# Designing a minibinder for an actinomycete protein-tyrosine-phosphatase

The binder covers a mixed surface on a protein-tyrosine-phosphatase from Actinomycetes: a helix bearing a tryptophan and two arginines, beside loops rich in acidic and polar side chains. The 63-residue minibinder meets this surface with its second and third helices.

Target sequence: MPTPYRILMICTGNICRSIMAEIIVREEAAARGLDPSTIEIRSAGVSTEETGNGIDYRAQGELARAGYPTPVHRAHQATRAELSQADLILAMTTGHVWGLERLCQRFGLHNLPVLLFRTFDDVCNPQRIITTEVADQILDVEDPWYGGPQDFVTTRETLERCAPAIVDYVEQQLSR

Starting design: SNLRKAIEAFDRLKENWIPGDDIAAHKTDEYLGHLIHKTKDPEERRQIIIVRKEAWDYVDANS

In silico complex, binder last:
Amino acid sequence: MPTPYRILMICTGNICRSIMAEIIVREEAAARGLDPSTIEIRSAGVSTEETGNGIDYRAQGELARAGYPTPVHRAHQATRAELSQADLILAMTTGHVWGLERLCQRFGLHNLPVLLFRTFDDVCNPQRIITTEVADQILDVEDPWYGGPQDFVTTRETLERCAPAIVDYVEQQLSR
Amino acid sequence: SNLRKAIEAFDRLKENWIPGDDIAAHKTDEYLGHLIHKTKDPEERRQIIIVRKEAWDYVDANS
């Protein structure tokens, strides 16, 4: 019995970007008929600062307004097991990539399959250049926490724009 | 300028640094990322990105 393909979404506190990405990409996979036994999507933070907290109410409101489910969520820092078992780790920003390297060093983990989430954004990366380093950080998903309602709309739209390509990539990986 | 703010944020991180204070490191990183996002001038953006990398280098060297 094959194990599912595991995606782990990473941001700082696991209350905005990473949990929104988890829900949005999970719904895209479900719309294609991919169930959790095929693709498992989770999220975590690099920091412990929001441990135990639910989805930020602004993020939850934007997800609900757009028709997504908003399940019960408890933020947590990525565990060694989650990091070591992930087939793909999608970091929201270059800073999260650097923070993950630090966390992984503490866990004795190396060479994890990390990509920037917006690798899959046709608007800013139409050539699908696979990288964790971009000089101008144009593949970063900006933290909406500092902004207002429109910043949460922009974040949801960015994550939605990437979701089909992420699922396409996973289906390609599964067919290898 | 956003670069001045970035340098001040890195200075505050260094001034207040306690080894193992990952929360402070991540808060500084998110703030620097925010400054980069708000900065349109390419050279100023590039300089703030350098500050962001230096902040993590500092944290790694002083953990």

Every structure and every effect on binding here is computed rather than measured. Each mutant is built on, and compared with, the best design so far.

## 1. I49T

Problem: Binder Ile49, in helix 3, rests against target Asp136 and Gln137. Does I49T leave predicted binding unaffected?

Solution: Essentially, yes. Threonine makes no lasting contact, suggesting that this packing is dispensable. The starting design stays.

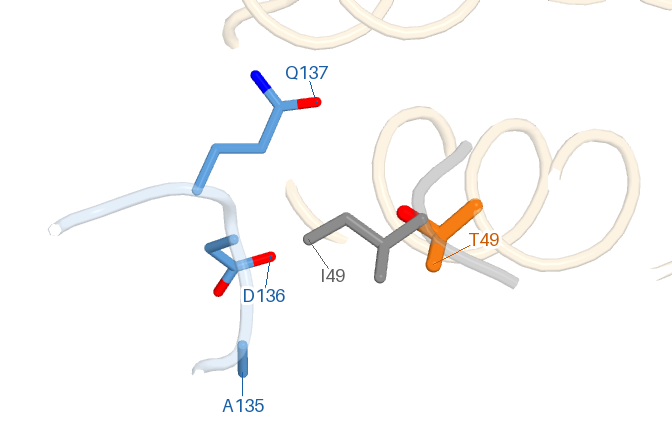
I49T near target Asp136 and Gln137, with the old side chain gray, the new one orange and target residues blue. Only one of the repeated predictions is pictured each time, with dashes for its possible hydrogen bonds; the text counts only contacts that most of the models share.

## 2. K27R

Problem: Binder Lys27, in helix 2, forms a salt bridge with target Glu49. Is modelled binding tighter or looser after K27R?

Solution: Neither, really. Arginine forms the same bridge, so either positive side chain seems to serve. Lysine stays.

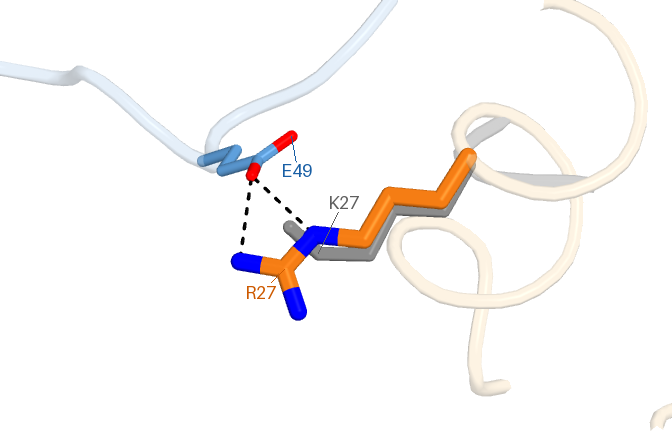
K27R beside target Glu49.

## 3. H37R

Problem: Binder His37, in helix 2, lies against target Glu142. Does H37R hurt predicted binding?

Solution: Yes, and it is set aside. Arginine touches Glu142 without forming a salt bridge, and binder Arg45 loses its hydrogen bond to the target's Asp136 backbone. An opposite charge nearby apparently is not enough.

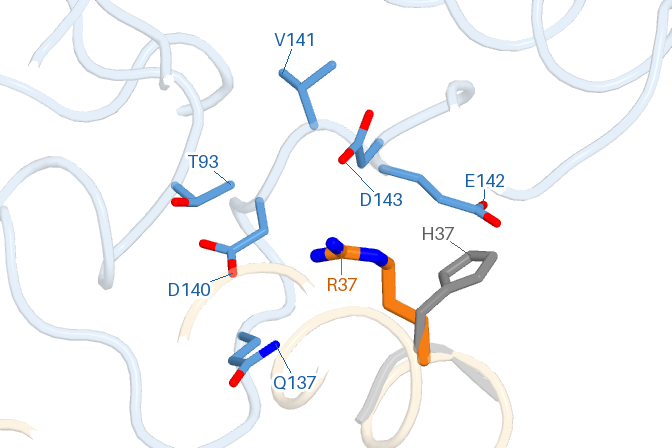
H37R near target Asp140, Glu142 and Asp143.

## 4. D22Q

Problem: Binder Asp22, in helix 2, forms salt bridges with target Arg102 and Arg106. Is computed binding unaffected by D22Q?

Solution: Yes, more or less. Glutamine only grazes Arg106, so the bridges seem to add little, perhaps because water competes for these charges. Aspartate remains.

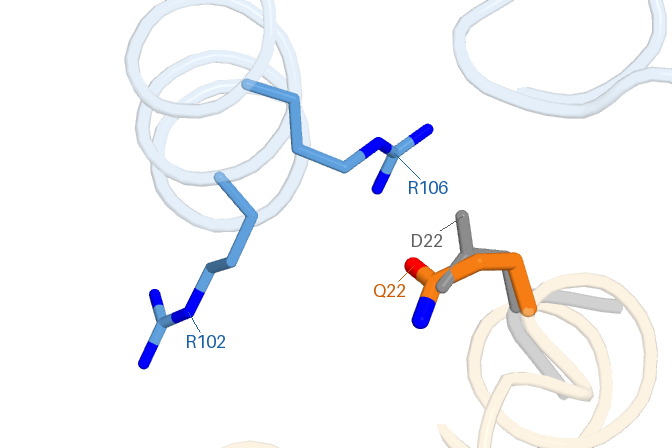
D22Q beside target Arg102 and Arg106.

## 5. H37I

Problem: H37I replaces the binder histidine against target Glu142 with a branched hydrocarbon. Should we expect tighter or looser binding?

Solution: Looser, by prediction, so histidine stays. Isoleucine still touches Glu142, as arginine does, which suggests that histidine's flat, polar ring fits better than either.

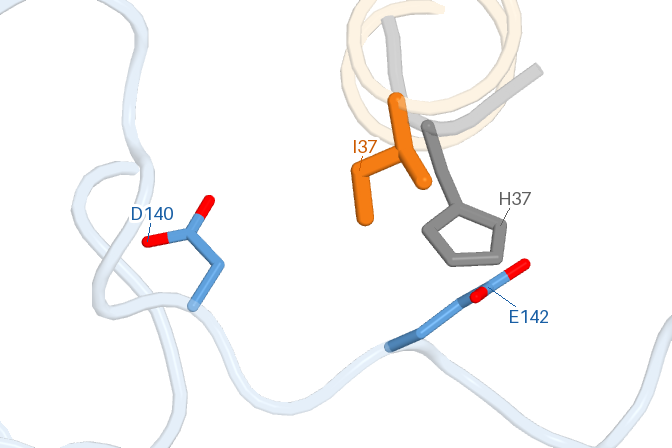
H37I near target Asp140 and Glu142.

## 6. I49N

Problem: I49N puts an amide where binder Ile49 meets target Asp136 and Gln137. Does modelled binding suffer?

Solution: No, it is essentially unchanged. Asparagine touches target Trp98 and hydrogen-bonds to Gln137. The position appears tolerant of polar side chains, though isoleucine is retained.

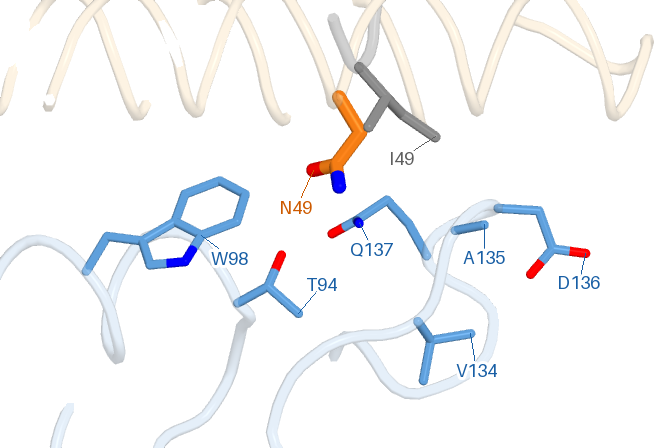
I49N near target Trp98, Asp136 and Gln137.

## 7. R52Y

Problem: Binder Arg52, in helix 3, touches target Trp98, hydrogen-bonds to Gln137 and forms a salt bridge with Asp140. Does R52Y leave predicted binding as it is?

Solution: No, it drops, and arginine stays. Tyrosine keeps the Trp98 contact and bonds to the target's Gly95 backbone, but releases Gln137 and Asp140. Losing both links to that loop may be the cost.

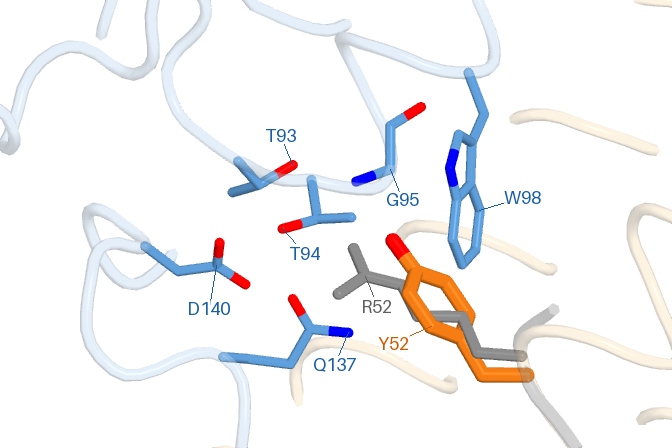
R52Y among target Gly95, Trp98, Gln137 and Asp140.

## 8. I36N

Problem: Binder Ile36, in helix 2, only brushes target Asp136 and Gln137. Does I36N tighten or loosen computed binding?

Solution: Neither, so isoleucine remains. Asparagine is just as marginal a contact, probably leaving little to gain or lose.

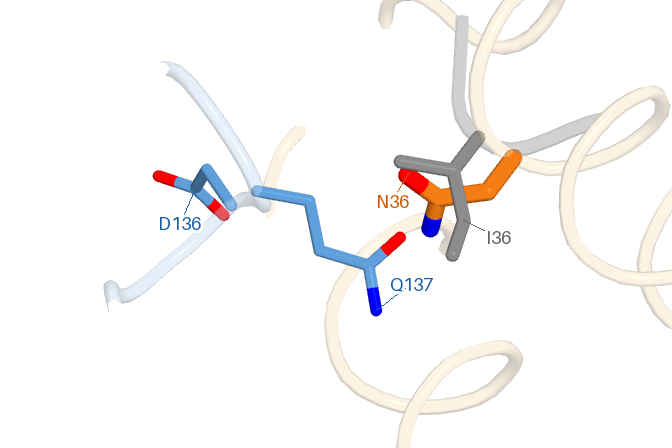
I36N near target Asp136 and Gln137.

## 9. V51L

Problem: Binder Val51, in helix 3, has no persistent contact with the target. Does V51L harm predicted binding?

Solution: No, it helps, and V51L is carried forward. Leucine makes no lasting target contact either, so the contacts do not explain the gain. One guess is that the larger side chain improves packing within the binder.

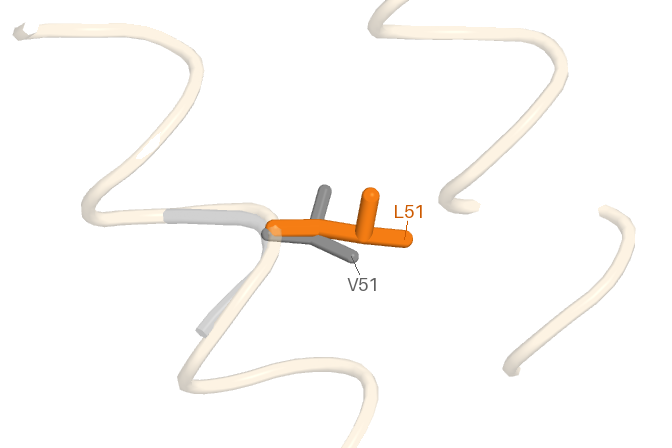
V51L, with no target residue near enough to draw.

## 10. W56R

Problem: Binder Trp56, in helix 3, lies against target Trp98, Gly99 and Arg102. Is modelled binding indifferent to W56R?

Solution: No, it rises, making V51L/W56R the best design so far. Arginine keeps the Trp98 contact and hydrogen-bonds to target Thr94. Binder His26 and Asp29 now reach Trp98, and binder Tyr31 meets target Tyr146, although a few other contacts lapse. Removing the bulky indole may let helix 2 settle differently.

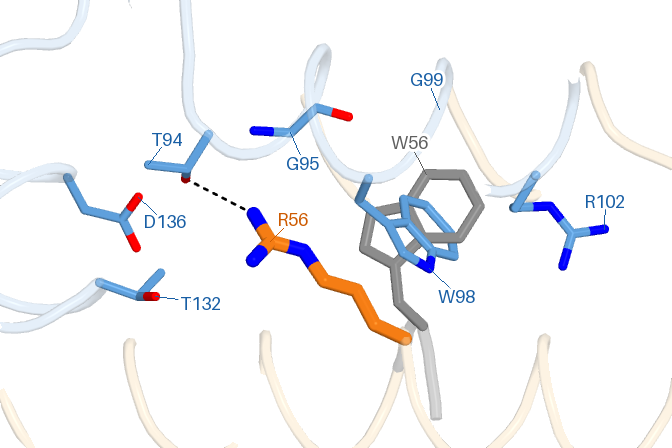
W56R among target Thr94, Trp98, Gly99 and Arg102.

## 11. H34V

Problem: Binder His34, in helix 2, leans on target Tyr146. Is predicted binding tighter or looser with H34V?

Solution: Looser, so histidine is kept. Valine still touches Tyr146, but binder Tyr31 no longer does. A ring probably supports this aromatic cluster better than a short, branched side chain.

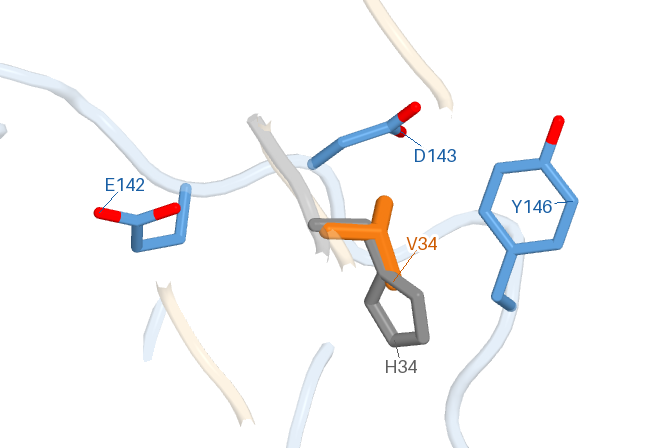
H34V near target Glu142, Asp143 and Tyr146.

## 12. H37R

Problem: In V51L/W56R, binder His37 still rests on target Glu142. Does H37R hurt computed binding in this setting?

Solution: Yes, again, and histidine stays. Arginine keeps the same partner, so the contacts offer no explanation, though the repeat supports a preference for histidine's shape.

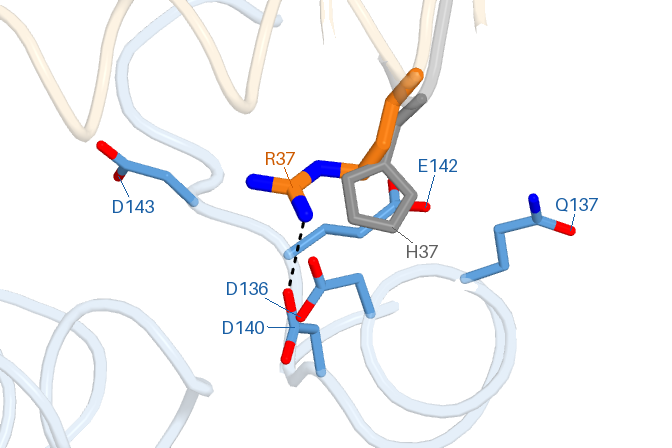
H37R near target Gln137, Asp140 and Glu142.

## 13. K27R

Problem: Binder Lys27 now touches target Glu49 without a salt bridge. Does K27R leave predicted binding unaffected?

Solution: Yes, essentially. Arginine restores the bridge, which again seems to matter little. Lysine remains.

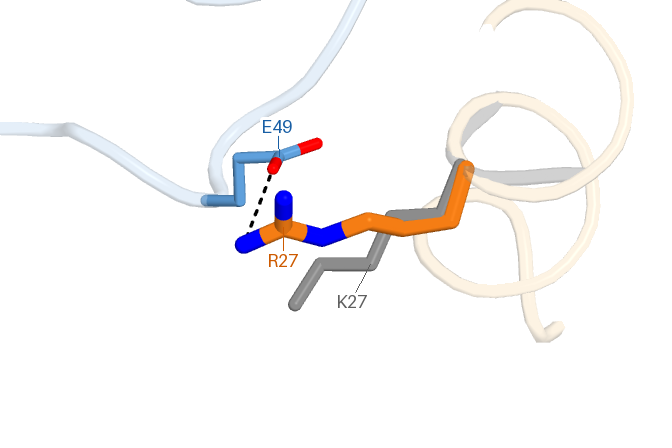
K27R next to target Glu49.

## 14. E30Y

Problem: Binder Glu30, in helix 2, hydrogen-bonds to target Thr12 and His96 and forms a salt bridge with Arg17, but sits near the like charge of Asp143. Does E30Y tighten or loosen modelled binding?

Solution: It loosens it greatly, so glutamate stays. Tyrosine bonds to Asp143 and touches target Tyr146, but abandons the other three partners, and helix 2 loses further contacts. The carboxylate's polar network likely far outweighs any repulsion.

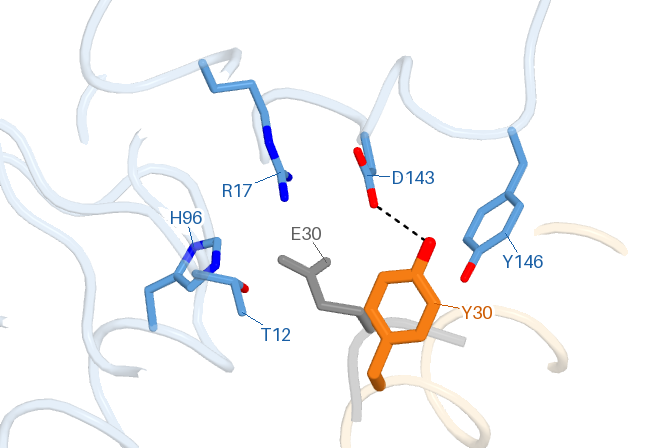
E30Y among target Thr12, Arg17, His96, Asp143 and Tyr146.

## 15. R56Y

Problem: Binder Arg56 bonds to target Thr94 and lies against Trp98. Does R56Y damage predicted binding?

Solution: No, it is about neutral. Tyrosine keeps only the Trp98 contact, suggesting that the Thr94 bond is optional. Arginine is retained.

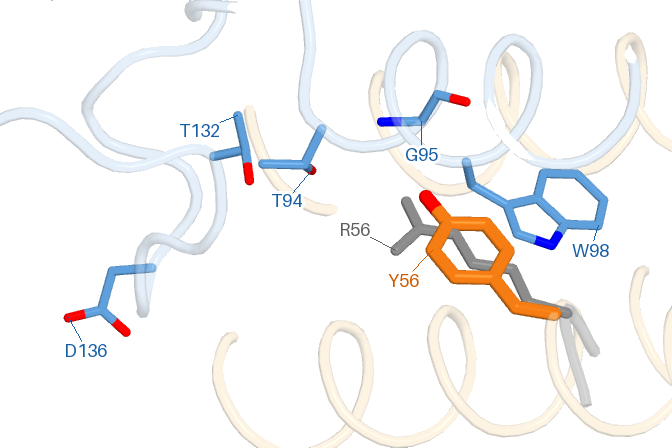
R56Y near target Thr94 and Trp98.

## 16. D60A

Problem: Binder Asp60, in helix 3, hydrogen-bonds to target Trp98 and forms a salt bridge with Arg102. Is computed binding unchanged by D60A?

Solution: No, it falls, and aspartate stays. Alanine holds neither partner, and binder Ser63 loses its hydrogen bond to Arg102. The carboxylate appears to secure this end of the binder.

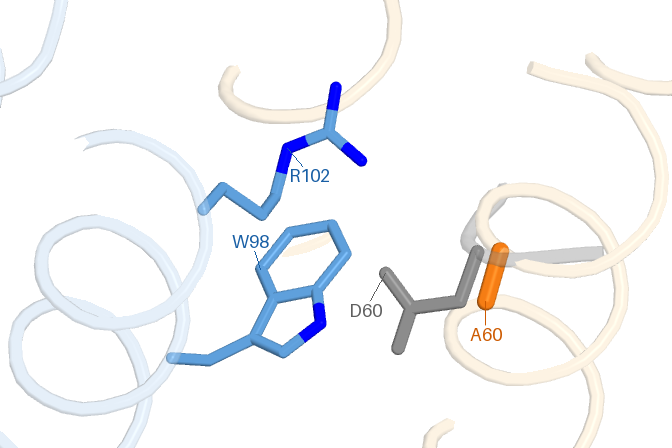
D60A beside target Trp98 and Arg102.

## 17. D60L

Problem: D60L replaces the same binder aspartate, bonded to target Trp98 and Arg102, with a larger hydrophobic residue. Is predicted binding tighter or looser?

Solution: Far looser, and the mutant is dropped. Leucine touches both partners without polar bonds, and the binder's Ser63 bond is again lost. Crowding polar groups with hydrocarbon may cost more than leaving them open to water.

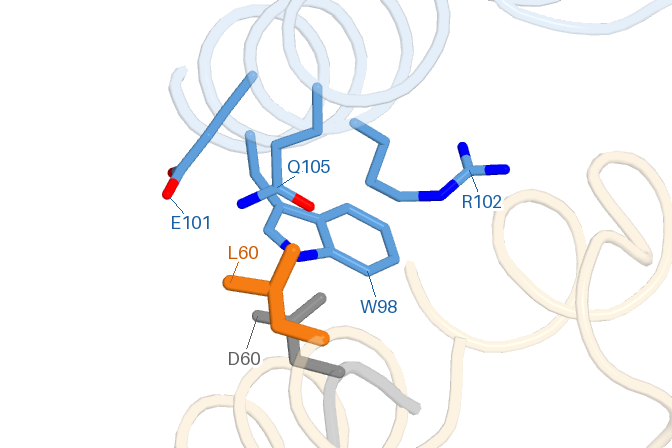
D60L near target Trp98, Glu101 and Arg102.

## 18. R52Q

Problem: Binder Arg52 now holds only its salt bridge to target Asp140. Does R52Q hurt modelled binding?

Solution: No, it helps, and R52Q joins V51L/W56R. Glutamine hydrogen-bonds to target Gln137, and binder Ile49 regains contact with target Asp136. Tyrosine, tried in the starting design, also gives up the bridge but makes no bond to this loop, so a well-placed polar link may matter more than charge.

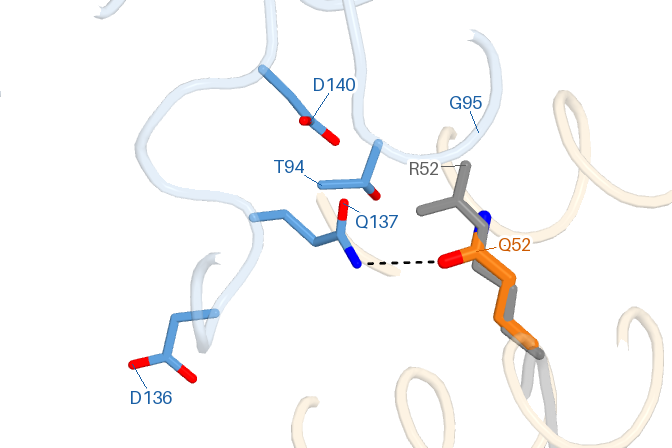
R52Q near target Asp136, Gln137 and Asp140.

## 19. R56Q

Problem: R56Q removes the charge of binder Arg56, which contacts target Thr94 and Trp98. Is predicted binding unaffected?

Solution: Essentially, yes, and arginine stays. Like tyrosine, glutamine keeps just the Trp98 contact. The gain from W56R therefore probably owes more to removing tryptophan than to adding arginine.

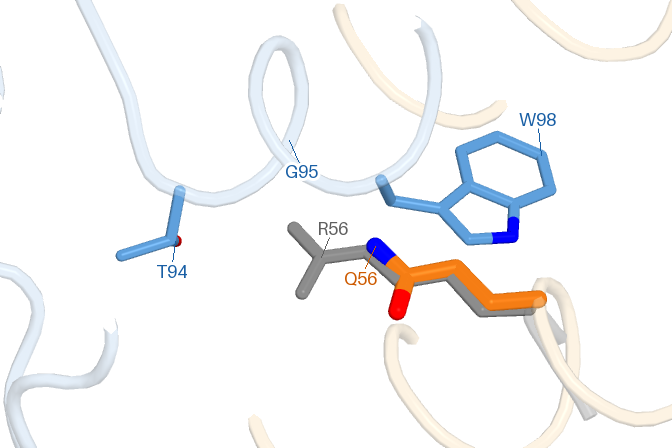
R56Q near target Thr94, Gly95 and Trp98.

## What this target wants

The best design overall is V51L/R52Q/W56R, predicted to bind far better than the start, with a confidently modelled interface.

Final design: SNLRKAIEAFDRLKENWIPGDDIAAHKTDEYLGHLIHKTKDPEERRQIIILQKEARDYVDANS

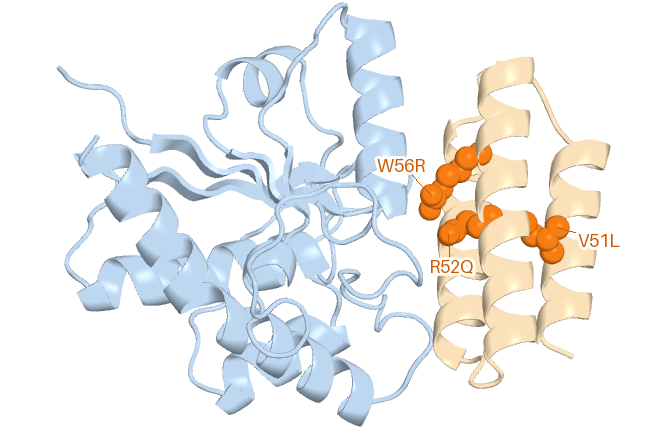
The final complex, with the target pale blue, the binder pale orange and the V51L/R52Q/W56R side chains as orange spheres.

The predictions favor two acidic anchors on the binder: Glu30, facing target Thr12, Arg17 and His96, and Asp60, facing target Trp98 and Arg102. They also favor binder histidines at 34 and 37, against target Tyr146 and Glu142 respectively. In helix 3 they prefer leucine at 51, glutamine at 52 to reach target Gln137, and something less bulky than tryptophan at 56, where arginine, tyrosine and glutamine all sit against target Trp98.

Binder positions 22, 27, 36 and 49 tolerate the mutations tried. The predictions argue against tyrosine at 30 and leucine at 60 above all, and also against alanine at 60, valine at 34, arginine or isoleucine at 37, and tyrosine at 52.